# Fitting a nanobody to an FeS cluster biogenesis protein

A phenylalanine sits at the end of a strand in the target, with hydrophobic residues before it and two aspartates just after, so a binder here meets both oily and charged surfaces. The target is an FeS cluster biogenesis domain-containing protein from Clostridiaceae, and the binder is a 122-residue nanobody. All structures and binding effects here come from computation, not experiment.

Target sequence: MEIKLSQLATEKINEVVKSNDETPTLRIYVTSVGCSGAKFGLAFDDAKETDTLTEVNGITFITDTEYVPEYSNGLDIDFTEGENEGFVIKSLIPIKKSCGGGCNCNH

Starting nanobody: QVQLVESGGGVVQPGRSLRLSCAASGFTIIPYAMGWYRQAPGKQRELVASINDFVGETNYADSVKGRFTISRDNSKNTMYLQMNSLKPEDTAVYYCATRRGIRLDGPGLEHWGQGTQVTVSS

Predicted complex (target, then binder):
Amino acid sequence: MEIKLSQLATEKINEVVKSNDETPTLRIYVTSVGCSGAKFGLAFDDAKETDTLTEVNGITFITDTEYVPEYSNGLDIDFTEGENEGFVIKSLIPIKKSCGGGCNCNH
Amino acid sequence: QVQLVESGGGVVQPGRSLRLSCAASGFTIIPYAMGWYRQAPGKQRELVASINDFVGETNYADSVKGRFTISRDNSKNTMYLQMNSLKPEDTAVYYCATRRGIRLDGPGLEHWGQGTQVTVSS
Repeated sequence: MEIKLSQLATEKINEVVKSNDETPTLRIYVTSVGCSGAKFGLAFDDAKETDTLTEVNGITFITDTEYVPEYSNGLDIDFTEGENEGFVIKSLIPIKKSCGGGCNCNH
Repeated sequence: QVQLVESGGGVVQPGRSLRLSCAASGFTIIPYAMGWYRQAPGKQRELVASINDFVGETNYADSVKGRFTISRDNSKNTMYLQMNSLKPEDTAVYYCATRRGIRLDGPGLEHWGQGTQVTVSS
């Protein structure tokens, strides 16, 4: 499992770990699957026997191996500042956005 | 110490609106799944709406979808439930809750408010 974790996202996670006295152990999970791929969530959680553990920058990421197809390209975890402040998780390998021949990707 | 305090409950006529608030102290709400539960007399507590974790995606029970909206104001460390088009079947005690992990209906680290009564009747 490959996880790219930005410096800003690392800093923000560590801030919460310190302020809330948490363990730096985070679950990545699929919230929805749509036309352009999967959406992901990120939460503090405890590891289960079926989980895969990946350590990046001192943070342990937990993934459920039963969702391997959605994780197979690796994940990019970033934090966006500004008006839409928050964590953004996406596949490391971009999904081609264009629908050739005028197809409609909204379903 | 971690504390959740609900407010905004009351008695209203069908079709009216209420906004519930859940103010958190002693922790930062952003990293935790949070939700609103309700319990009518003689029924099991049910999840009504949730907002997840670091990303902040929302989910709703089918019975309230389109009428209720959950939101968070991180600067005030407060979660809200906007309840529109209220029906008598929405009558219940409403609780806010938070926990680690992605499930709001199982074991784990959790904190609950005291509950606030919502009554919808003519």

Numbering runs sequentially along each chain, not by an antibody scheme. Replacements are always in the binder's loops (CDR1, CDR2 and CDR3), and each variant is made from the parent, the best design so far.

## 1. Pro31→Gly/Ile102→Val

The starting design has no reliable pose, so the contacts of Pro31 in CDR1 and Ile102 in CDR3 are unknown. The predicted effect of replacing them is favorable, and this variant becomes the parent. Gly31 grazes target Ala43 and Phe44, while Val102 rests against target Arg27 and Tyr29. Glycine may let CDR1 settle closer, though neither replacement is tested alone.

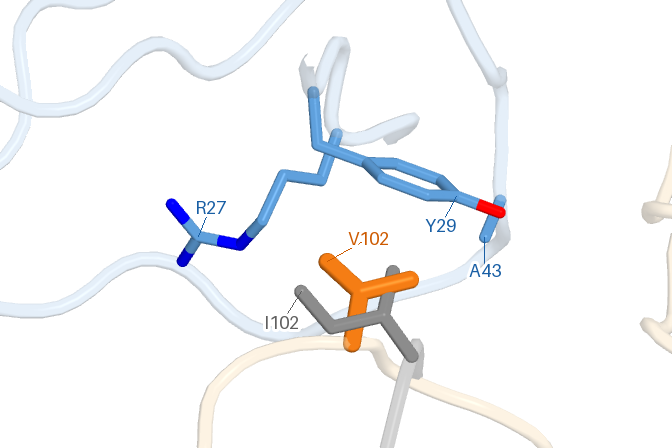
Ile102→Val, with the old side chain gray, the new one orange, and target Arg27, Tyr29 and Ala43 blue. Here and below, any dashes link polar atoms that lie close in one sampled model; the text goes by what most predictions agree on, which may be fewer bonds.

## 2. Tyr32→Phe/Asn52→Asp/Phe54→Leu

Tyr32 hydrogen-bonds to target Glu22, and Asn52 brushes target Tyr29. Phe54, in CDR2, nestles among target Val16, Leu26, Leu42, Phe44 and Phe87. If these replacements are applied, binding is expected to go down, so the parent stays. The pose shifts: Phe32 meets target Asn20, Asp52 has no lasting partner, and Leu54 keeps only target Leu42 and Phe87. Leucine may underfill this hydrophobic pocket.

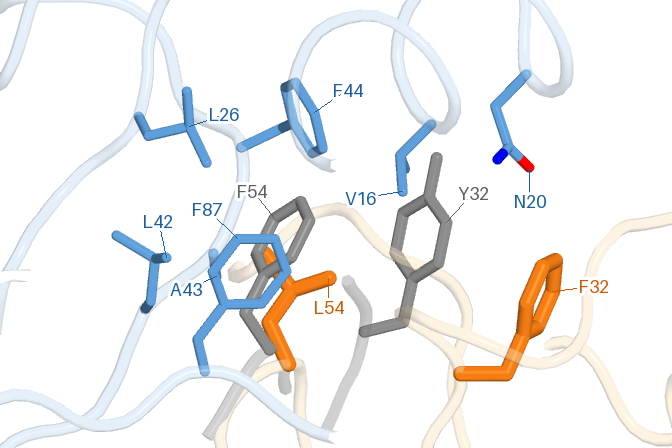
Phe54→Leu/Tyr32→Phe with target Val16, Asn20, Leu42, Phe44 and Phe87.

## 3. Thr28→Gln/Asp105→Glu

Thr28, in CDR1, hydrogen-bonds to target Ser19 and, through its backbone, Asn20. Asp105, in CDR3, has no regular partner. Introducing the pair leaves predicted affinity about unchanged, and the parent is kept. Gln28 preserves both bonds and Glu105 remains unengaged, which probably explains the tie.

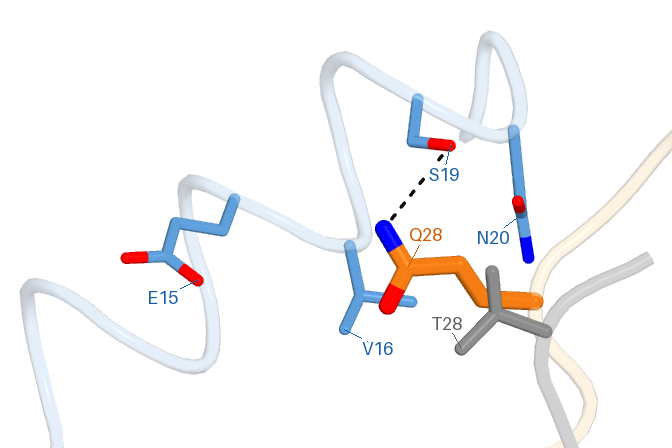
Thr28→Gln with target Glu15, Val16, Ser19 and Asn20.

## 4. Ile30→Pro/Gly31→Leu/Arg100→Ser

Ile30 leans on target Phe87, and Gly31 skims target Ala43 and Phe44. Arg100, in CDR3, forms salt bridges with target Glu22 and Asp46. The modelled effect on binding is strongly detrimental, and the variant is dropped. No dependable pose emerges. Lost charge pairing, a constrained backbone and crowding at position 31 are all plausible causes.

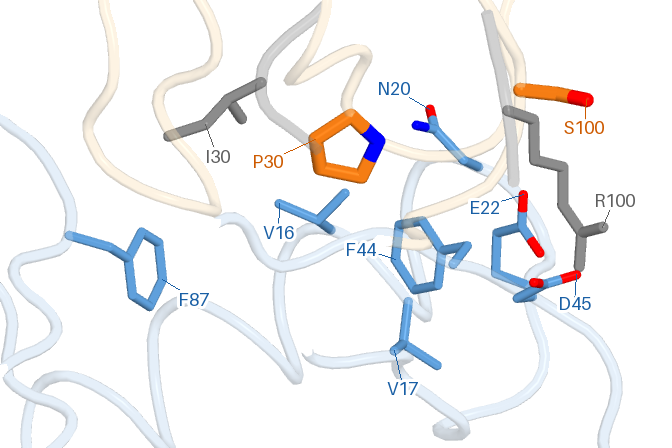
Arg100→Ser/Ile30→Pro laid onto the parent's pose, with target Val16, Glu22, Phe44 and Phe87.

## 5. Phe27→Asn/Arg100→Tyr/Pro107→Ser

Phe27 just reaches target Asn20, Arg100 pairs with the two target carboxylates, and Pro107 has no stable contact. With these replacements, predicted binding falls steeply, so the parent stands. The variant cannot be placed reliably, but neutral tyrosine presumably cannot stand in for arginine's charge.

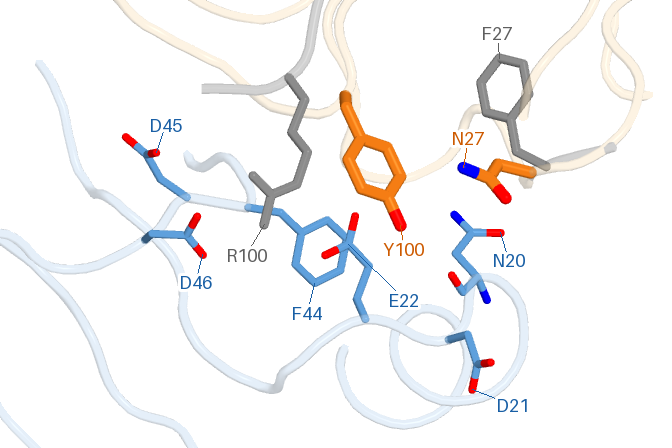
Arg100→Tyr/Phe27→Asn laid onto the parent's pose, with target Asn20, Glu22, Phe44 and Asp46.

## 6. Asn52→Trp/Val102→Leu

Asn52 lightly contacts target Tyr29, Thr31 and Gly41, and Val102 lies against target Arg27 and Tyr29. Introducing the larger residues decreases computed affinity, and neither is kept. Both press on target Tyr29, but position 102 loses target Arg27. Leucine, which branches farther from the backbone than valine, may fit that surface less well.

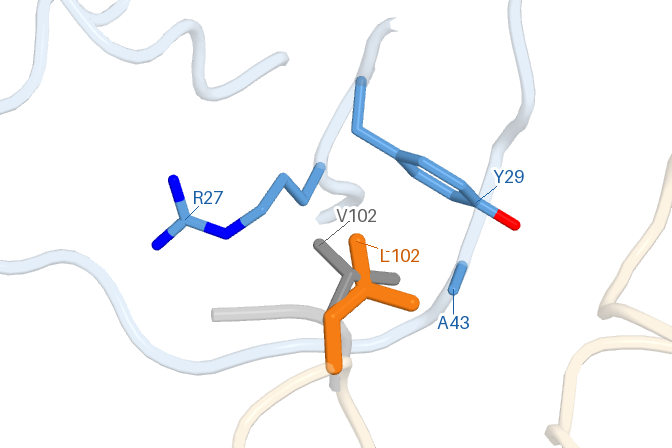
Val102→Leu with target Arg27, Tyr29 and Ala43.

## 7. Ile30→Asn/Glu57→Trp

Ile30 contacts target Phe87, while Glu57, in CDR2, grazes target Thr31 and Lys39. The predicted effect is neutral, and the parent remains. Asn30 lies against target Val16, and Trp57 rests on target Lys39 and hydrogen-bonds to the backbone of target Phe40. These gains may simply offset the lost packing.

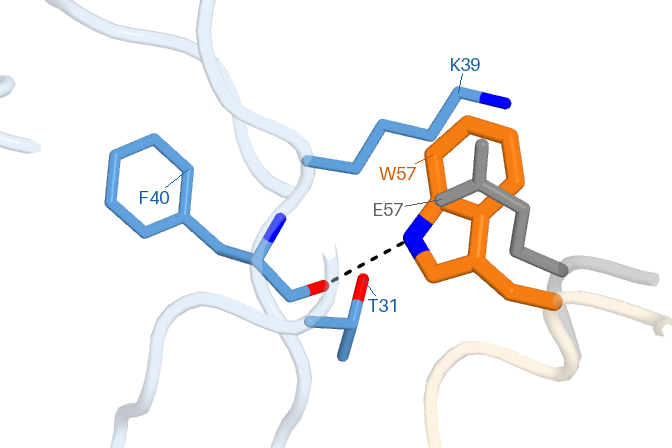
Glu57→Trp with target Thr31, Lys39 and Phe40.

## 8. Arg100→Tyr/Val102→Met

Besides its salt bridges, Arg100 lies along target Phe44, and Val102 covers target Arg27 and Tyr29. If both are replaced, binding is predicted to go down, and the parent carries on. Tyr100 and Met102 make only glancing contacts, and binder Gly101 loses its backbone hydrogen bond with target Phe44. CDR3 seems to lose its seating, although binder Leu104 now reaches target Tyr29.

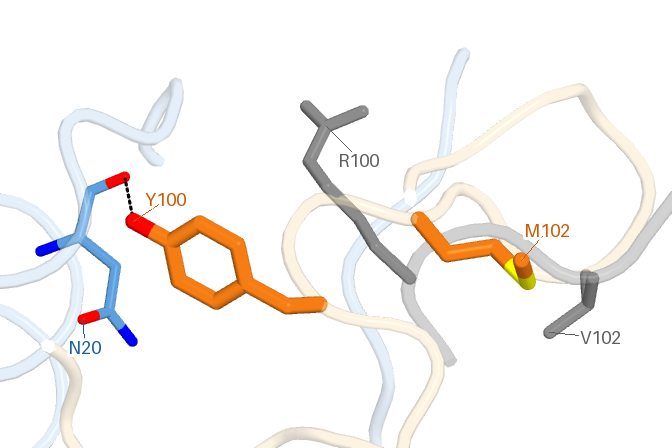
Val102→Met/Arg100→Tyr with target Asn20, the parent laid onto the variant's pose.

## 9. Phe27→Ser/Glu57→Gln/Arg100→Leu

Phe27 and Glu57 touch the target only lightly, whereas Arg100 bridges target Glu22 and Asp46. Introducing these replacements lowers predicted affinity, so none is retained. There is no trustworthy pose to inspect, but the missing positive charge is again a likely contributor.

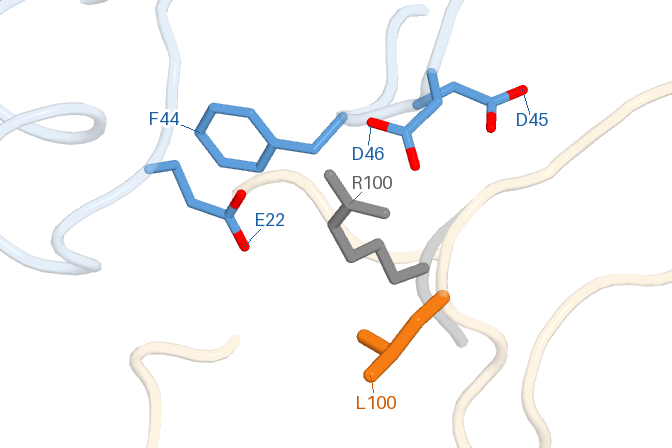
Arg100→Leu with target Glu22, Phe44, Asp45 and Asp46.

## 10. Phe54→Leu/Val55→Thr/Arg103→Pro

Phe54 occupies the hydrophobic pocket, Val55 sits on target Gly41 and Ile89, and Arg103 has no consistent partner. The computed effect on binding is detrimental, and the parent is unchanged. The pose is uncertain. A smaller residue at 54 and a more polar one at 55 may weaken hydrophobic packing, or proline may distort CDR3.

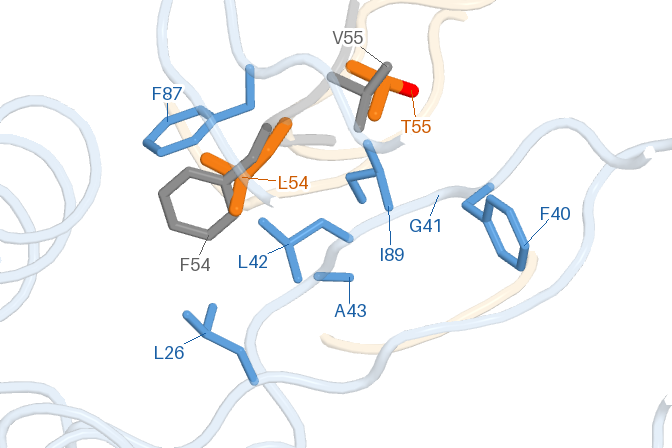
Phe54→Leu/Val55→Thr with target Leu26, Gly41, Leu42, Phe87 and Ile89.

## 11. Asp53→Gly/Val102→Pro/Arg103→Tyr

Asp53, in CDR2, hydrogen-bonds to target Tyr29 and lies over target Gly41, Leu42 and Ala43. Val102 contacts target Arg27 and Tyr29, and Arg103 is unengaged. With these replacements, predicted binding goes up sharply, making this the new parent.

Gly53 only skims the target, Pro102 keeps valine's partners, and Tyr103 settles against target Tyr29. Binder Gly31 gains a backbone hydrogen bond with target Phe44, and binder Glu57 now bonds to target Tyr29. Burying a carboxylate against an uncharged strand is costly, so removing it may help, but the three replacements cannot be separated.

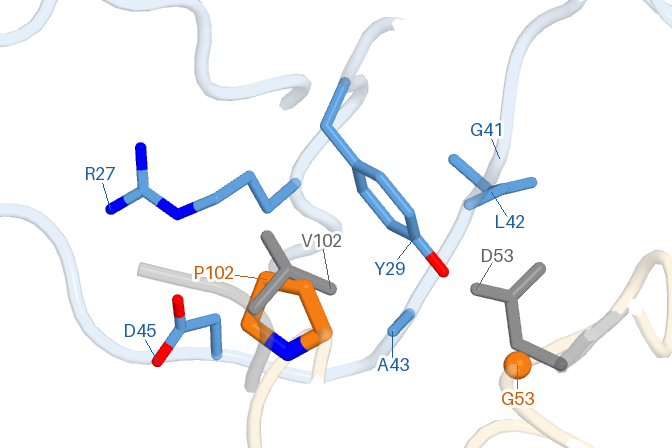
Val102→Pro/Asp53→Gly with target Arg27, Tyr29, Gly41, Leu42 and Ala43.

## 12. Asn52→Tyr/Arg100→Trp

Here Asn52 brushes target Tyr29, while Arg100 holds its salt bridges and leans on target Asp45. Introducing the two aromatics greatly decreases modelled affinity, and the parent stays. Tyr52 packs against target Tyr29, but Trp100 finds no stable partner, and binder Tyr32 loses its bond to target Asn20 and its packing on target Glu22. Bulk apparently cannot substitute for charge pairing.

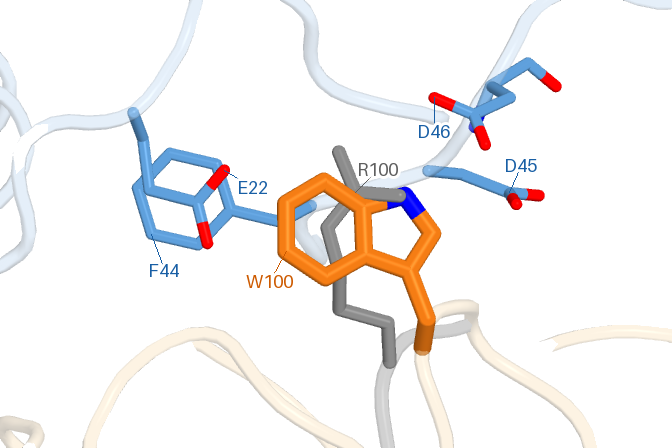
Arg100→Trp with target Glu22, Phe44, Asp45 and Asp46.

## 13. Gly53→Ser/Pro102→Ile

Gly53 grazes target Tyr29, Leu42 and Ala43, and Pro102 sits on target Arg27 and Tyr29. The predicted effect is favorable, and both replacements carry forward. Ser53 hydrogen-bonds to the backbone of target Leu42, while Ile102 keeps proline's partners. Binder Phe54 regains target Val16 and binder Glu57 bonds to target Thr31, though CDR1 gives up some hydrogen bonding. Serine may suit the strand by supplying a bond without a charge, but isoleucine could also contribute.

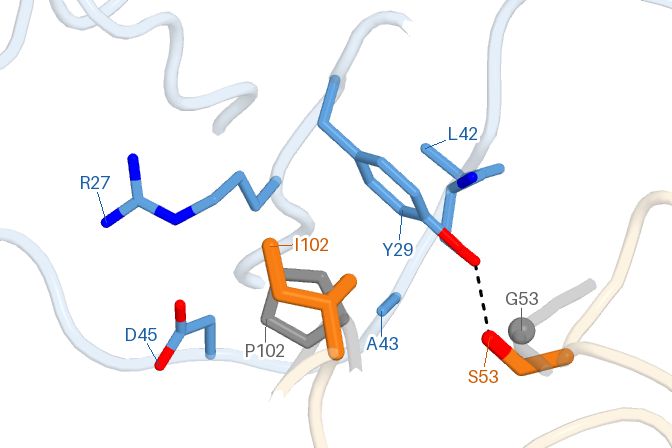
Pro102→Ile/Gly53→Ser with target Arg27, Tyr29, Leu42 and Ala43.

## 14. Gly26→Pro/Gly31→Glu

In CDR1, Gly26 just reaches target Ser19, and Gly31 skims target Val16, Asn20 and Phe44. If both are replaced, binding is expected to drop steeply, so the parent is retained. Pro26 has no lasting contact, Glu31 presses on target Val16, and the pose moves, costing binder Thr28, Tyr32 and Phe54 contacts. Position 31 may lack room for glutamate, and proline may strain the loop.

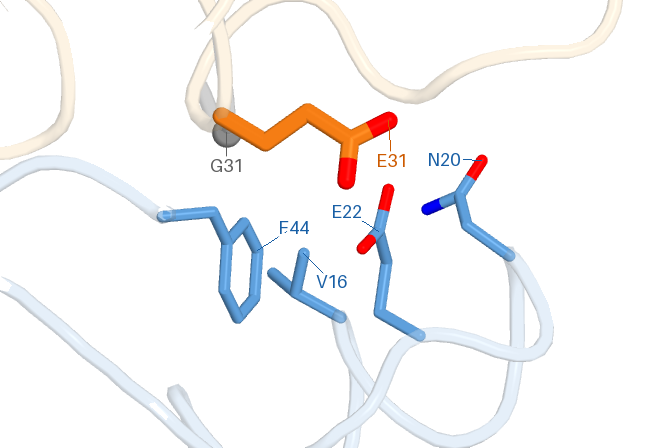
Gly31→Glu with target Val16, Asn20, Glu22 and Phe44.

## 15. Phe54→Tyr/Gly101→Leu/Ile102→Val

Phe54 fills its pocket, Gly101 brushes target Ala43 and Phe44, and Ile102 covers target Arg27 and Tyr29. Introducing this set greatly reduces predicted affinity, and it is discarded. No reliable pose results. Valine served at 102 in an earlier parent, so a buried hydroxyl at 54 or crowding at 101 seems the likelier cause.

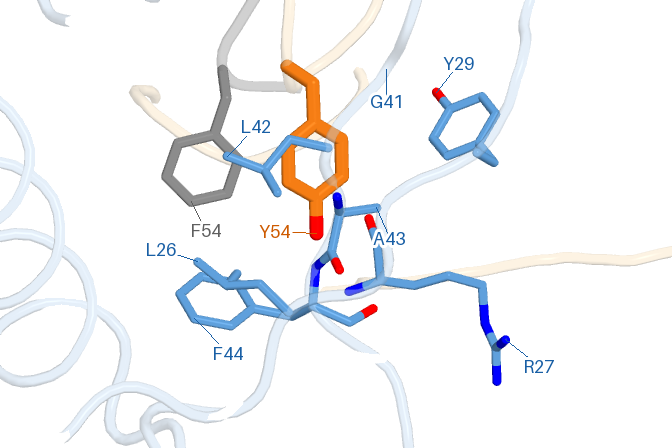
Phe54→Tyr laid onto the parent's pose, with target Leu26, Leu42, Ala43 and Phe44.

## 16. Gly31→Ile/Phe54→Tyr/Ile102→Trp

Gly31 and Phe54 both border target Val16 and Phe44, and Ile102 rests on target Arg27 and Tyr29. The computed effect on binding is severely detrimental, and the parent holds. With no dependable pose, contacts cannot explain the result, though enlarging all three residues may overcrowd the interface.

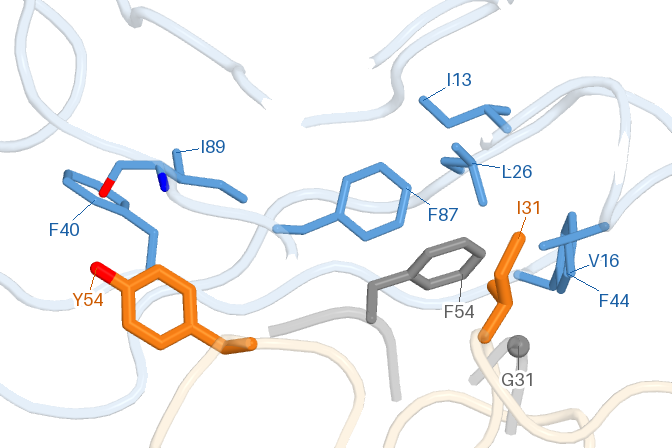
Phe54→Tyr/Gly31→Ile laid onto the parent's pose, with target Val16, Leu26, Phe44 and Phe87.

## 17. Thr28→Tyr/Tyr103→Phe

Thr28 hydrogen-bonds to target Ser19 and Asn20, while Tyr103 has no persistent contact in this parent. If these replacements are applied, predicted binding stays roughly flat, and the parent is kept. Tyr28 retains the backbone bond to target Asn20 and trades the other for packing on target Val16 and Ser19. Binder Ile30 loses target Val16, and Phe103 stays unengaged. Gains and losses probably cancel.

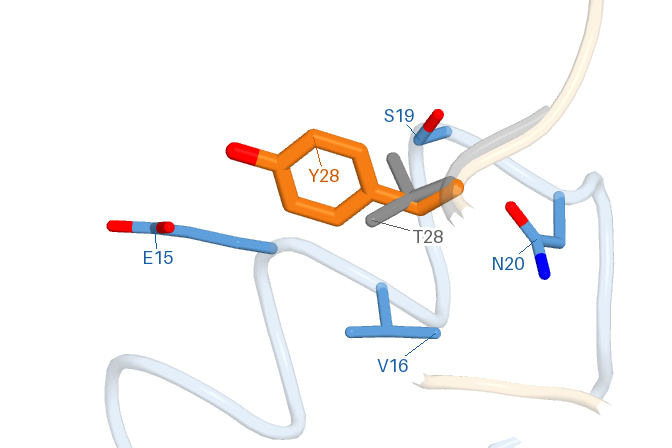
Thr28→Tyr with target Glu15, Val16, Ser19 and Asn20.

## What this target wants

The best design is variant 13, which has a confidently modelled interface and is predicted to bind far better than the start. Its net changes are Pro31→Gly/Asp53→Ser/Arg103→Tyr, since position 102 has returned to isoleucine.

Final nanobody: QVQLVESGGGVVQPGRSLRLSCAASGFTIIGYAMGWYRQAPGKQRELVASINSFVGETNYADSVKGRFTISRDNSKNTMYLQMNSLKPEDTAVYYCATRRGIYLDGPGLEHWGQGTQVTVSS

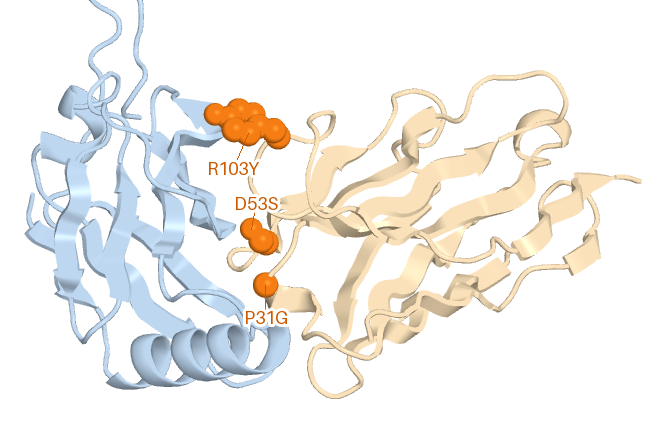
The final complex, with the target pale blue, the binder pale orange and side chains that differ from the start as orange spheres.

The predictions favor two anchors on the binder: phenylalanine at 54, in the pocket formed by target Val16, Leu26, Leu42, Ala43, Phe44 and Phe87, and arginine at 100, paired with target Glu22 and Asp46. Around these they favor glycine at 31, a small uncharged residue at 53, and a compact hydrophobic one at 102 against target Arg27 and Tyr29. Binder Tyr32 adds a hydrogen bond to target Glu22, and binder Val55 packs against target Ile89. Binder positions 28, 30 and 57 also make contacts but tolerate some variation.

Because every variant combines replacements, these preferences remain inferences. The predictions argue against losing the charge at 100, putting leucine or tyrosine at 54, placing large aromatics at 52, and adding bulk at 31 or 101, where the binder's backbone runs close to the target.